Designing a minibinder against phosphoribosyl-ATP diphosphatase

Target, phosphoribosyl-ATP diphosphatase: MKSLLADVAGFHQVCDLPVLAKPQFVPERAALRSALLAEECQETVDALARGDMEKIADGLADVIYVAIGTALEFGIPLERVWAEVHRSNMAKVDPVTGKVVKRSDGKVLKPEGWTPPDVLGALAVED

Starting binder: NTEELKRRFRMAAKIAVQLYREAARAAREDPNSPEFKELLRSFKRYAGEARRLFRELRRRAQQ

Modelled complex:
Amino acid sequence: MKSLLADVAGFHQVCDLPVLAKPQFVPERAALRSALLAEECQETVDALARGDMEKIADGLADVIYVAIGTALEFGIPLERVWAEVHRSNMAKVDPVTGKVVKRSDGKVLKPEGWTPPDVLGALAVED
Amino acid sequence: NTEELKRRFRMAAKIAVQLYREAARAAREDPNSPEFKELLRSFKRYAGEARRLFRELRRRAQQ
């Protein structure tokens, strides 16, 4: 089964764009990847403000492409990080009501035993 | 016809990679410079073209 990660990695490989195997901050690329991500997000925000559905769809796809490309260039295991974030978010669902519980001020309440995403654990790559 | 598509893809990809390297250098020197912003804009144009051509070539290869 093909994933978005495999698609973007394939494009980086055929274009000789970076793909790192292990997490590493690469300072020479940080400003470039930051600018790319910011610009695609801004283009999508602008399209939302106009109600331009074609540009919204294109912009969302481009934001995802650039975000995955950034993860690849820094060796971030994004599927593993995503799984931790998703687990953490879904763990906010109260098992009795089947819904997220909110205080009167709108703050999301977390069930007993809830844990934040273990991002550092997701970044750890074993030999 | 598919050969013409391949040629256009290789050209766009080569240009995009050259611009990527130049943009990275310019960003290290001054990420607010007009030079960096122009290189980034040009990179996005050629990388976007390469991405579209790559998808079309992949589509034809799966027939």
């Amino acid at each position: 089964m093909k994933s978005l990660l495999a698609d973007v990695a394939g494009f980086h490989q055929v274009c000789d764009l970076p793909v790192l195997a292990k997490p590493q901050f690469v300072p020479e690329r940080a400003a470039l990847r930051s600018a790319l991500l910011a610009e695609e997000c801004q283009e999508t925000v602008d399209a939302l403000a106009r109600g331009d559905m074609e540009k919204i769809a294109d912009g969302l796809a481009d934001v995802i492409y650039v975000a995955i490309g950034t993860a690849l260039e820094f060796g971030i295991p994004l599927e593993r990080v995503w799984a931790e974030v998703h687990r953490s978010n879904m763990a906010k669902v109260d098992p009795v009501t089947g819904k997220v519980v909110k205080r009167s001020d709108g703050k999301v309440l977390k069930p007993e035993g809830w844990t934040p995403p273990d991002v550092l654990g997701a970044l750890a790559v074993e030999d | 016809n598919t050969e013409e598509l391949k040629r256009r893809f290789r050209m766009a990809a080569k240009i995009a990679v050259q611009l990527y390297r130049e943009a990275a250098r310019a960003a290290r020197e001054d990420p607010n410079s007009p030079e960096f912003k122009e290189l980034l804009r040009s990179f996005k144009r050629y990388a976007g073209e390469a991405r579209r051509l790559f998808r079309e070539l992949r589509r034809r290869a799966q027939q």

All structures and binding effects here are computed, and confirming them would take experiments.

1. In this model, Phe9 to Val appears to leave the binder no better or worse at binding the target. Phe9, in the binder's first helix, rests against target Val14 and Cys15. The mutant cannot be placed reliably on the target, so contacts do not explain why the smaller side chain is tolerated. The starting design remains the running best.

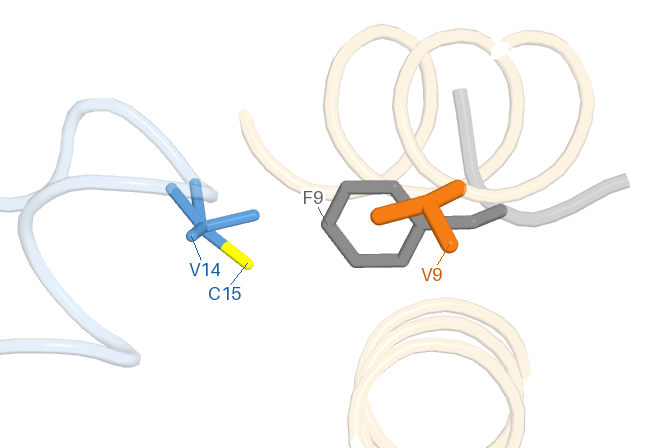
Binder Phe9 to Val beside target Val14 and Cys15, with the old side chain gray, the new one orange and target residues blue. Dashes in these pictures mark polar contacts in a single prediction; the discussion ignores those that don't recur across predictions.

2. Following Phe43 to Gly, the target is expected to be bound worse than by the running best. Phe43, in the binder's second helix, lies against target Leu36, and the mutant's binding position is uncertain. Glycine removes the whole side chain and tends to destabilize helices, either of which could account for the loss.

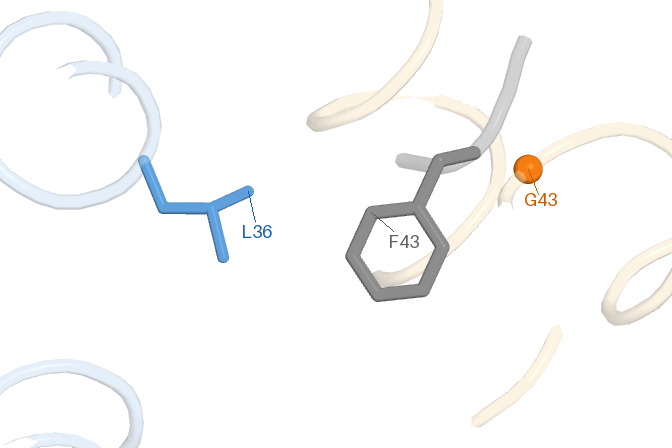
Binder Phe43 to Gly, with target Leu36.

3. Predicted affinity following Tyr20 to Phe decreases relative to the running best. From the first helix, binder Tyr20 touches target Leu17, Leu32 and Glu73 and hydrogen bonds to that glutamate. Phenylalanine keeps the ring but lacks the hydroxyl, which suggests that the polar group matters, although no dependable structure of the mutant complex is available.

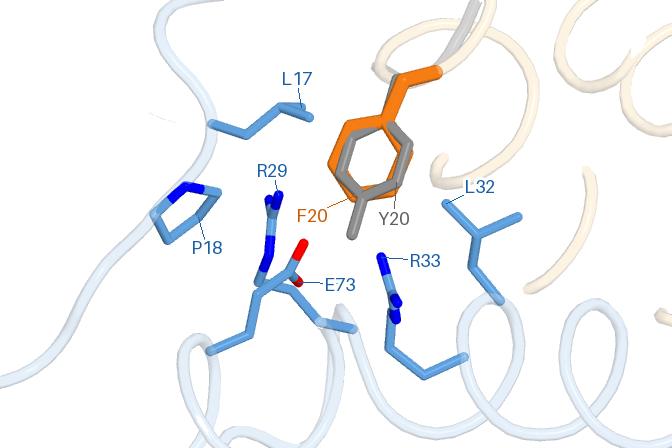
Binder Tyr20 to Phe among target Leu17, Leu32 and Glu73.

4. Ala50 to Phe weakens predicted binding. Binder Ala50, in the second helix, sets its methyl group against target Phe11. The model finds no clear docking for the mutant; a plausible reading is that a ring is too large for this spot.

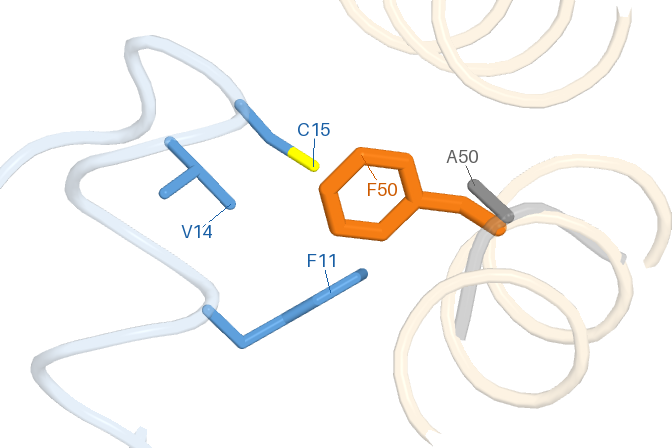
Binder Ala50 to Phe, overlaid on the earlier design's pose, near target Phe11, Val14 and Cys15.

5. With Ala50 to Gln and Arg58 to Pro, the binder is predicted to hold the target less firmly. Glutamine lengthens the side chain facing target Phe11, while binder Arg58, late in the second helix, has no consistent target contact to lose. The bound arrangement is unresolved, and possible crowding by glutamine cannot be separated from possible helix disruption by proline.

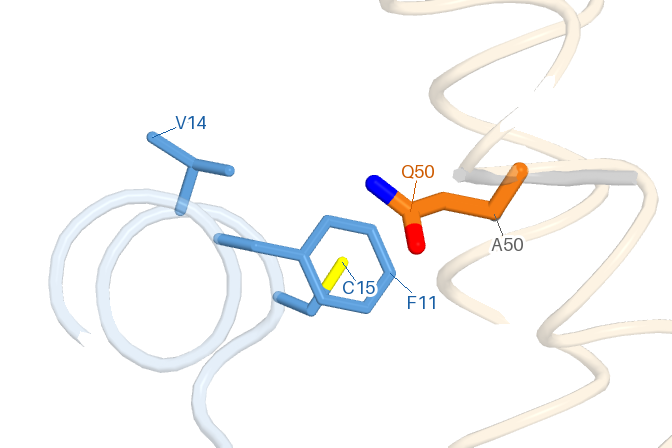
Binder Ala50 to Gln, overlaid on the earlier design's pose, near target Phe11, Val14 and Cys15.

6. In this model, Phe36 to Trp appears to leave the binder worse at binding the target. Binder Phe36, early in the second helix, meets target Leu32 and Ala35. The larger indole may fit this nonpolar patch poorly, but the mutant's placement is too uncertain to show it.

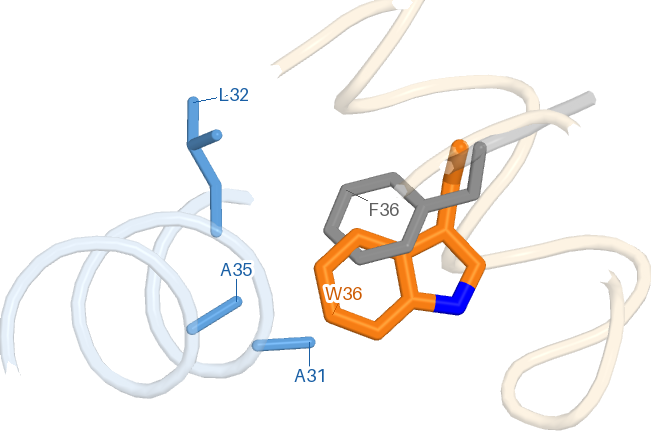
Binder Phe36 to Trp, overlaid on the earlier design's pose, with target Ala31, Leu32 and Ala35.

7. Following Leu40 to His, the target is predicted to be bound less well than by the running best. Leu40, in the binder's second helix, nestles against target Ala35, Leu36 and Glu39. No trustworthy contacts emerge for histidine, whose polar ring is probably a poorer partner for the alanine and leucine.

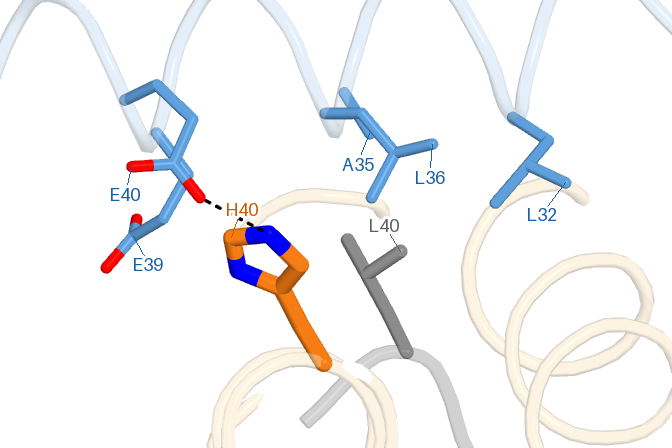
Binder Leu40 to His facing target Ala35, Leu36 and Glu39.

8. Computed affinity following Ala23 to Phe, with the running best as reference, decreases. Ala23, in the binder's first helix, only grazes target Leu32, and the mutant has no well-defined binding mode. A light contact need not mean spare room, and the ring may simply be in the way.

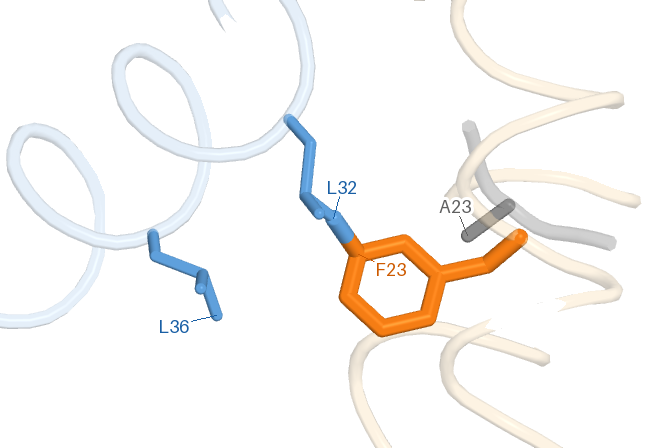
Binder Ala23 to Phe, with target Leu32 and Leu36.

9. Tyr20 to Trp together with Phe36 to Leu weakens modelled binding. The first substitution removes the hydroxyl that bonds to target Glu73, and the second shrinks the side chain covering target Leu32 and Ala35. The new contacts cannot be established, and either substitution or both could be responsible.

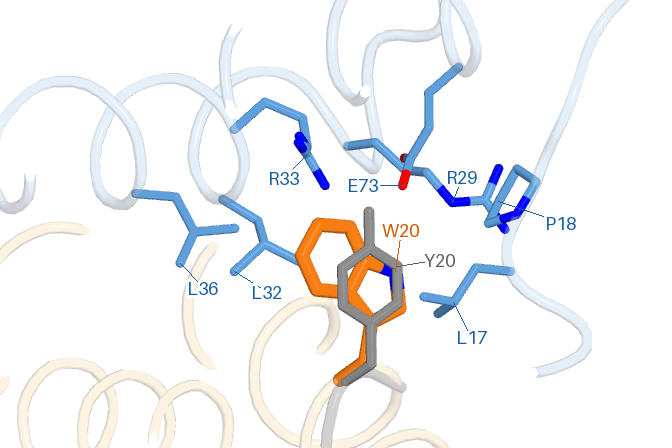
Binder Tyr20 to Trp, overlaid on the earlier design's pose, among target Leu17, Leu32 and Glu73.

10. With Tyr20 to Leu, the binder is expected to hold the target less firmly. Leucine could in principle suit target Leu17 and Leu32, but its side chain cannot hydrogen bond to target Glu73. Although the mutant's position is unclear, the result again suggests that hydrophobic bulk alone is not enough here.

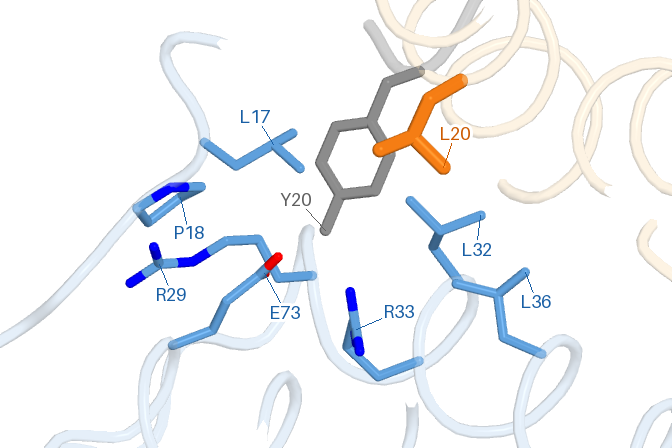
Binder Tyr20 to Leu among target Leu17, Leu32 and Glu73.

11. In this model, Ala50 to Tyr appears to leave the binder worse at binding the target. A bulky ring replaces the methyl group against target Phe11, and no reliable complex results. Every mutant that enlarges binder position 50 has so far lost ground, consistent with a tight space.

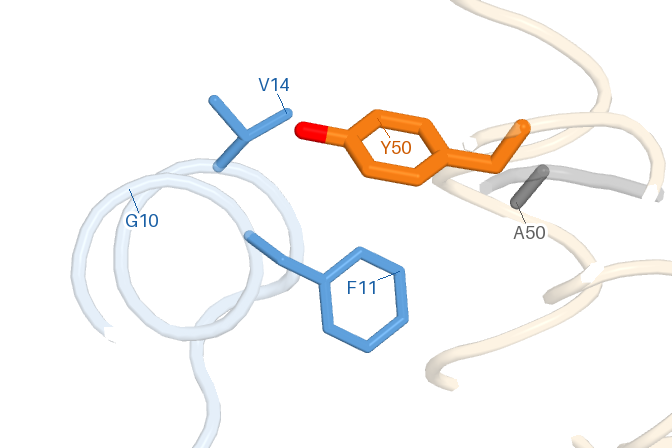
Binder Ala50 to Tyr beside target Gly10, Phe11 and Val14.

12. Following Ala13 to Thr, the target is expected to be bound worse than by the running best, still the starting design. Ala13, in the binder's first helix, just brushes target Cys15. Threonine is larger and, being beta-branched, less suited to a helix; with its contacts undetermined, either explanation is tentative.

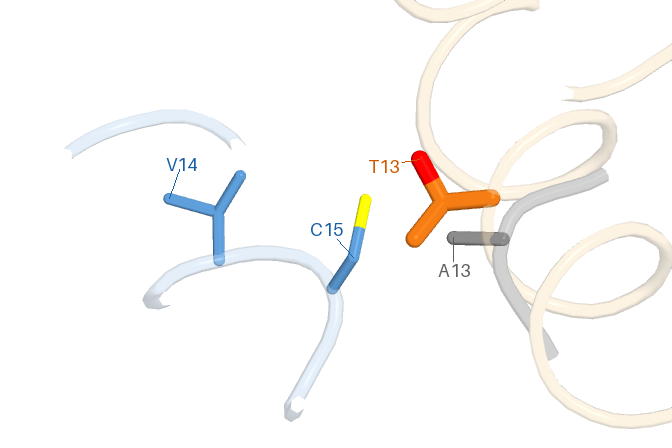
Binder Ala13 to Thr beside target Val14 and Cys15.

13. Predicted affinity following Ala47 to Phe and Phe54 to Tyr increases greatly over the running best. Both sit in the binder's second helix. Ala47 hardly reaches target Phe11, whereas Phe47 lies against target Phe11, Leu17 and Tyr65. Binder Tyr54 keeps the old contacts with target Phe11 and Val14 but loses the one with Gly10. Elsewhere, binder Val17 now meets target Leu17, and binder Tyr20 gains a hydrogen bond to target Arg33. Filling a hydrophobic, aromatic site with Phe47 is an appealing explanation, but neither substitution is tested alone, so the gain belongs to the pair. Both are carried forward in the new running best.

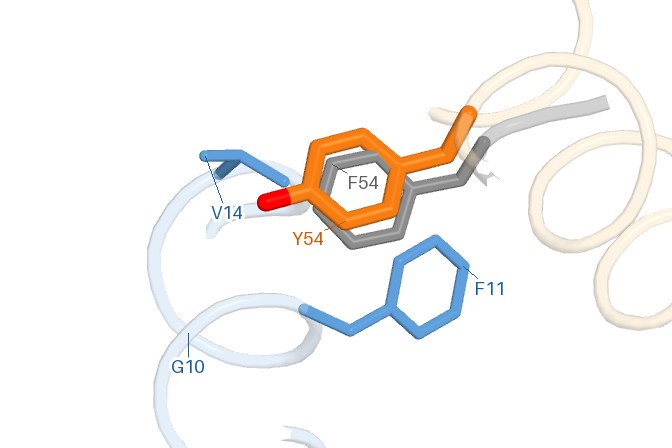
Binder Phe54 to Tyr, with target Gly10, Phe11 and Val14.

14. Leu40 to Phe weakens predicted binding. In the running best, binder Leu40 touches target Leu36, and phenylalanine extends to target Leu32 and Ala35 as well. Binder Arg28 also gains a salt bridge to target Glu28. However, binder Phe36 loses contact with target Leu32, binder Lys44 leaves target Leu36, and the hydrogen bond from binder Tyr20 to target Arg33 disappears. The ring seems to win its contacts at the expense of others, and leucine stays.

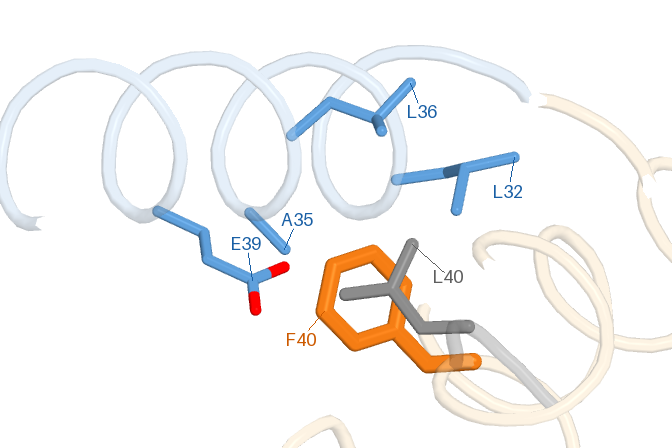
Binder Leu40 to Phe facing target Leu32, Ala35, Leu36 and Glu39.

15. With Val17 to Lys, the binder is predicted to hold the target more firmly. In the first helix, valine makes a nonpolar contact with target Leu17; lysine instead lies along target Asp16 and forms a salt bridge with it. Pairing with this acidic loop residue is apparently worth more than the small hydrophobic contact. Lys17 joins the running best.

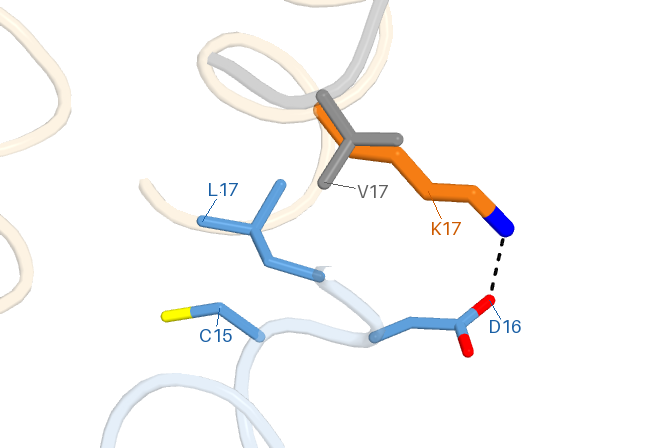
Binder Val17 to Lys near target Cys15, Asp16 and Leu17.

16. In this model, Arg28 to Tyr with Tyr54 to Leu appears to leave binding about the same. Arg28, near the end of the binder's first helix, touches target Glu28, and tyrosine adds target Pro27. At binder position 54, leucine keeps target Phe11 but gives up Val14. A gain and a loss may cancel, or both may matter little. Neither substitution is kept.

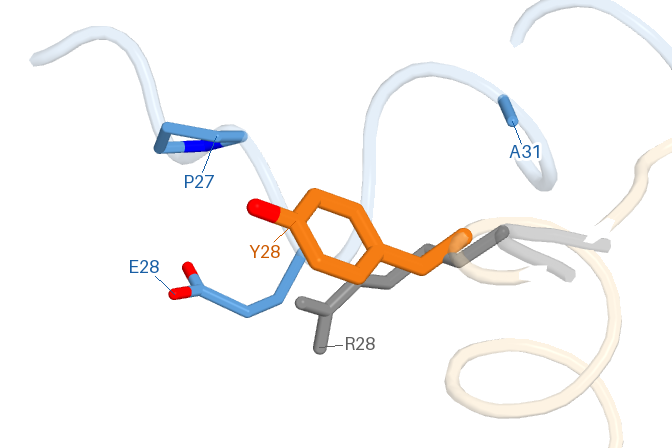
Binder Arg28 to Tyr, with target Pro27, Glu28 and Ala31.

17. Following Tyr20 to Ser, the target is expected to be bound better than by the running best. By now binder Tyr20 contacts target Leu17, Arg29, Leu32 and Glu73, with hydrogen bonds to Arg33 and Glu73. Serine exchanges all this for hydrogen bonding to target Arg29, including through the backbone, while binder Ala23 and Ala27 lose contact with target Leu32. Serine shares with tyrosine a hydroxyl that phenylalanine, leucine and tryptophan lack, so that group may matter more than the ring. Those earlier mutants come from the starting design, however, which limits the comparison. Ser20 is carried forward.

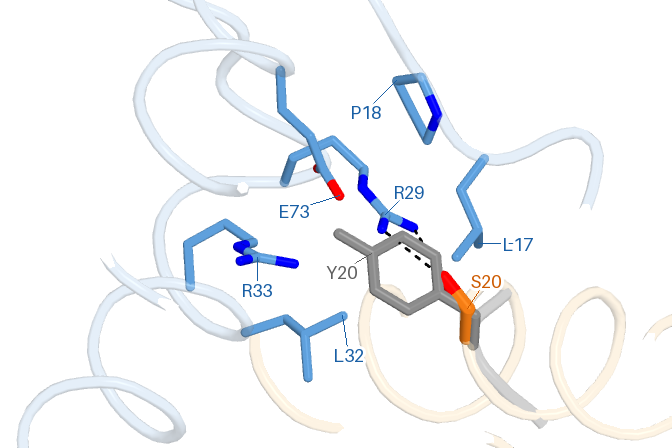
Binder Tyr20 to Ser among target Leu17, Arg29, Leu32, Arg33 and Glu73.

18. Computed affinity following Arg28 to Pro decreases against the running best. The binder's arginine leans on target Glu28, whereas proline touches target Ala31, and binder Leu40 picks up target Ala35. Proline removes a positive charge near a glutamate and may distort the end of the helix, which could outweigh the new contacts. Arg28 stays.

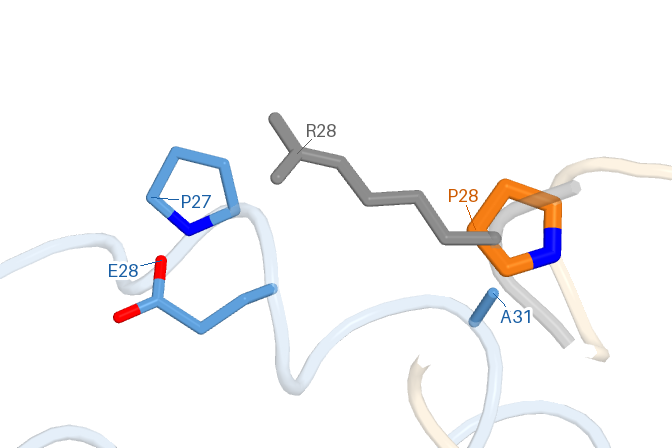
Binder Arg28 to Pro, with target Pro27, Glu28 and Ala31.

The best design overall is mutant 17, which carries Val17 to Lys, Tyr20 to Ser, Ala47 to Phe and Phe54 to Tyr. It is predicted to bind far better than the start, and its interface is modelled with confidence.

Final binder: NTEELKRRFRMAAKIAKQLSREAARAAREDPNSPEFKELLRSFKRYFGEARRLYRELRRRAQQ

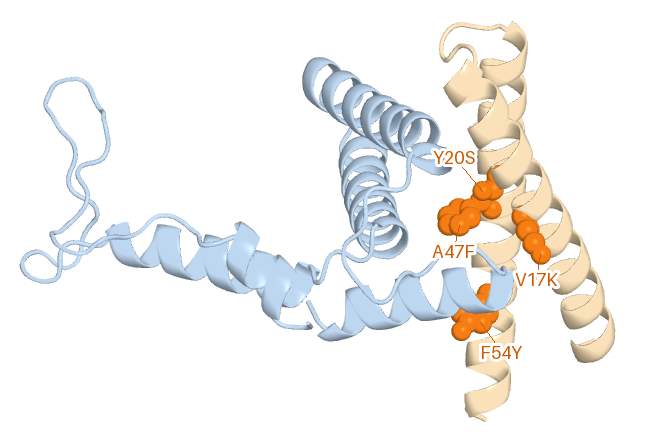
The whole final complex, with the target pale blue, the binder pale orange and side chains that differ from the start as orange spheres.

The predictions favor a binder whose second helix covers two hydrophobic patches. At the patch formed by target Phe11, Val14, Leu17 and Tyr65, they favor binder Phe47 and Tyr54 as a pair, with a small alanine between them at position 50. At target Leu32, Ala35 and Leu36, they favor binder Phe36, Leu40 and Phe43, where fit seems to count for more than size.

Around these patches, the favored design sets positive side chains against acidic ones: binder Lys17 with target Asp16, binder Lys44 with target Glu39, Glu40 and Glu43, and binder Arg51 with target Asp62. Only the first of these pairings is tested by substitution. Binder position 20 does best with serine, which hydrogen bonds to target Arg29, while position 9 appears to tolerate valine.

The predictions argue against extra bulk at binder positions 13, 23, 36 and 50, histidine or phenylalanine at 40, a purely hydrophobic side chain at 20, glycine at 43 and proline at 28.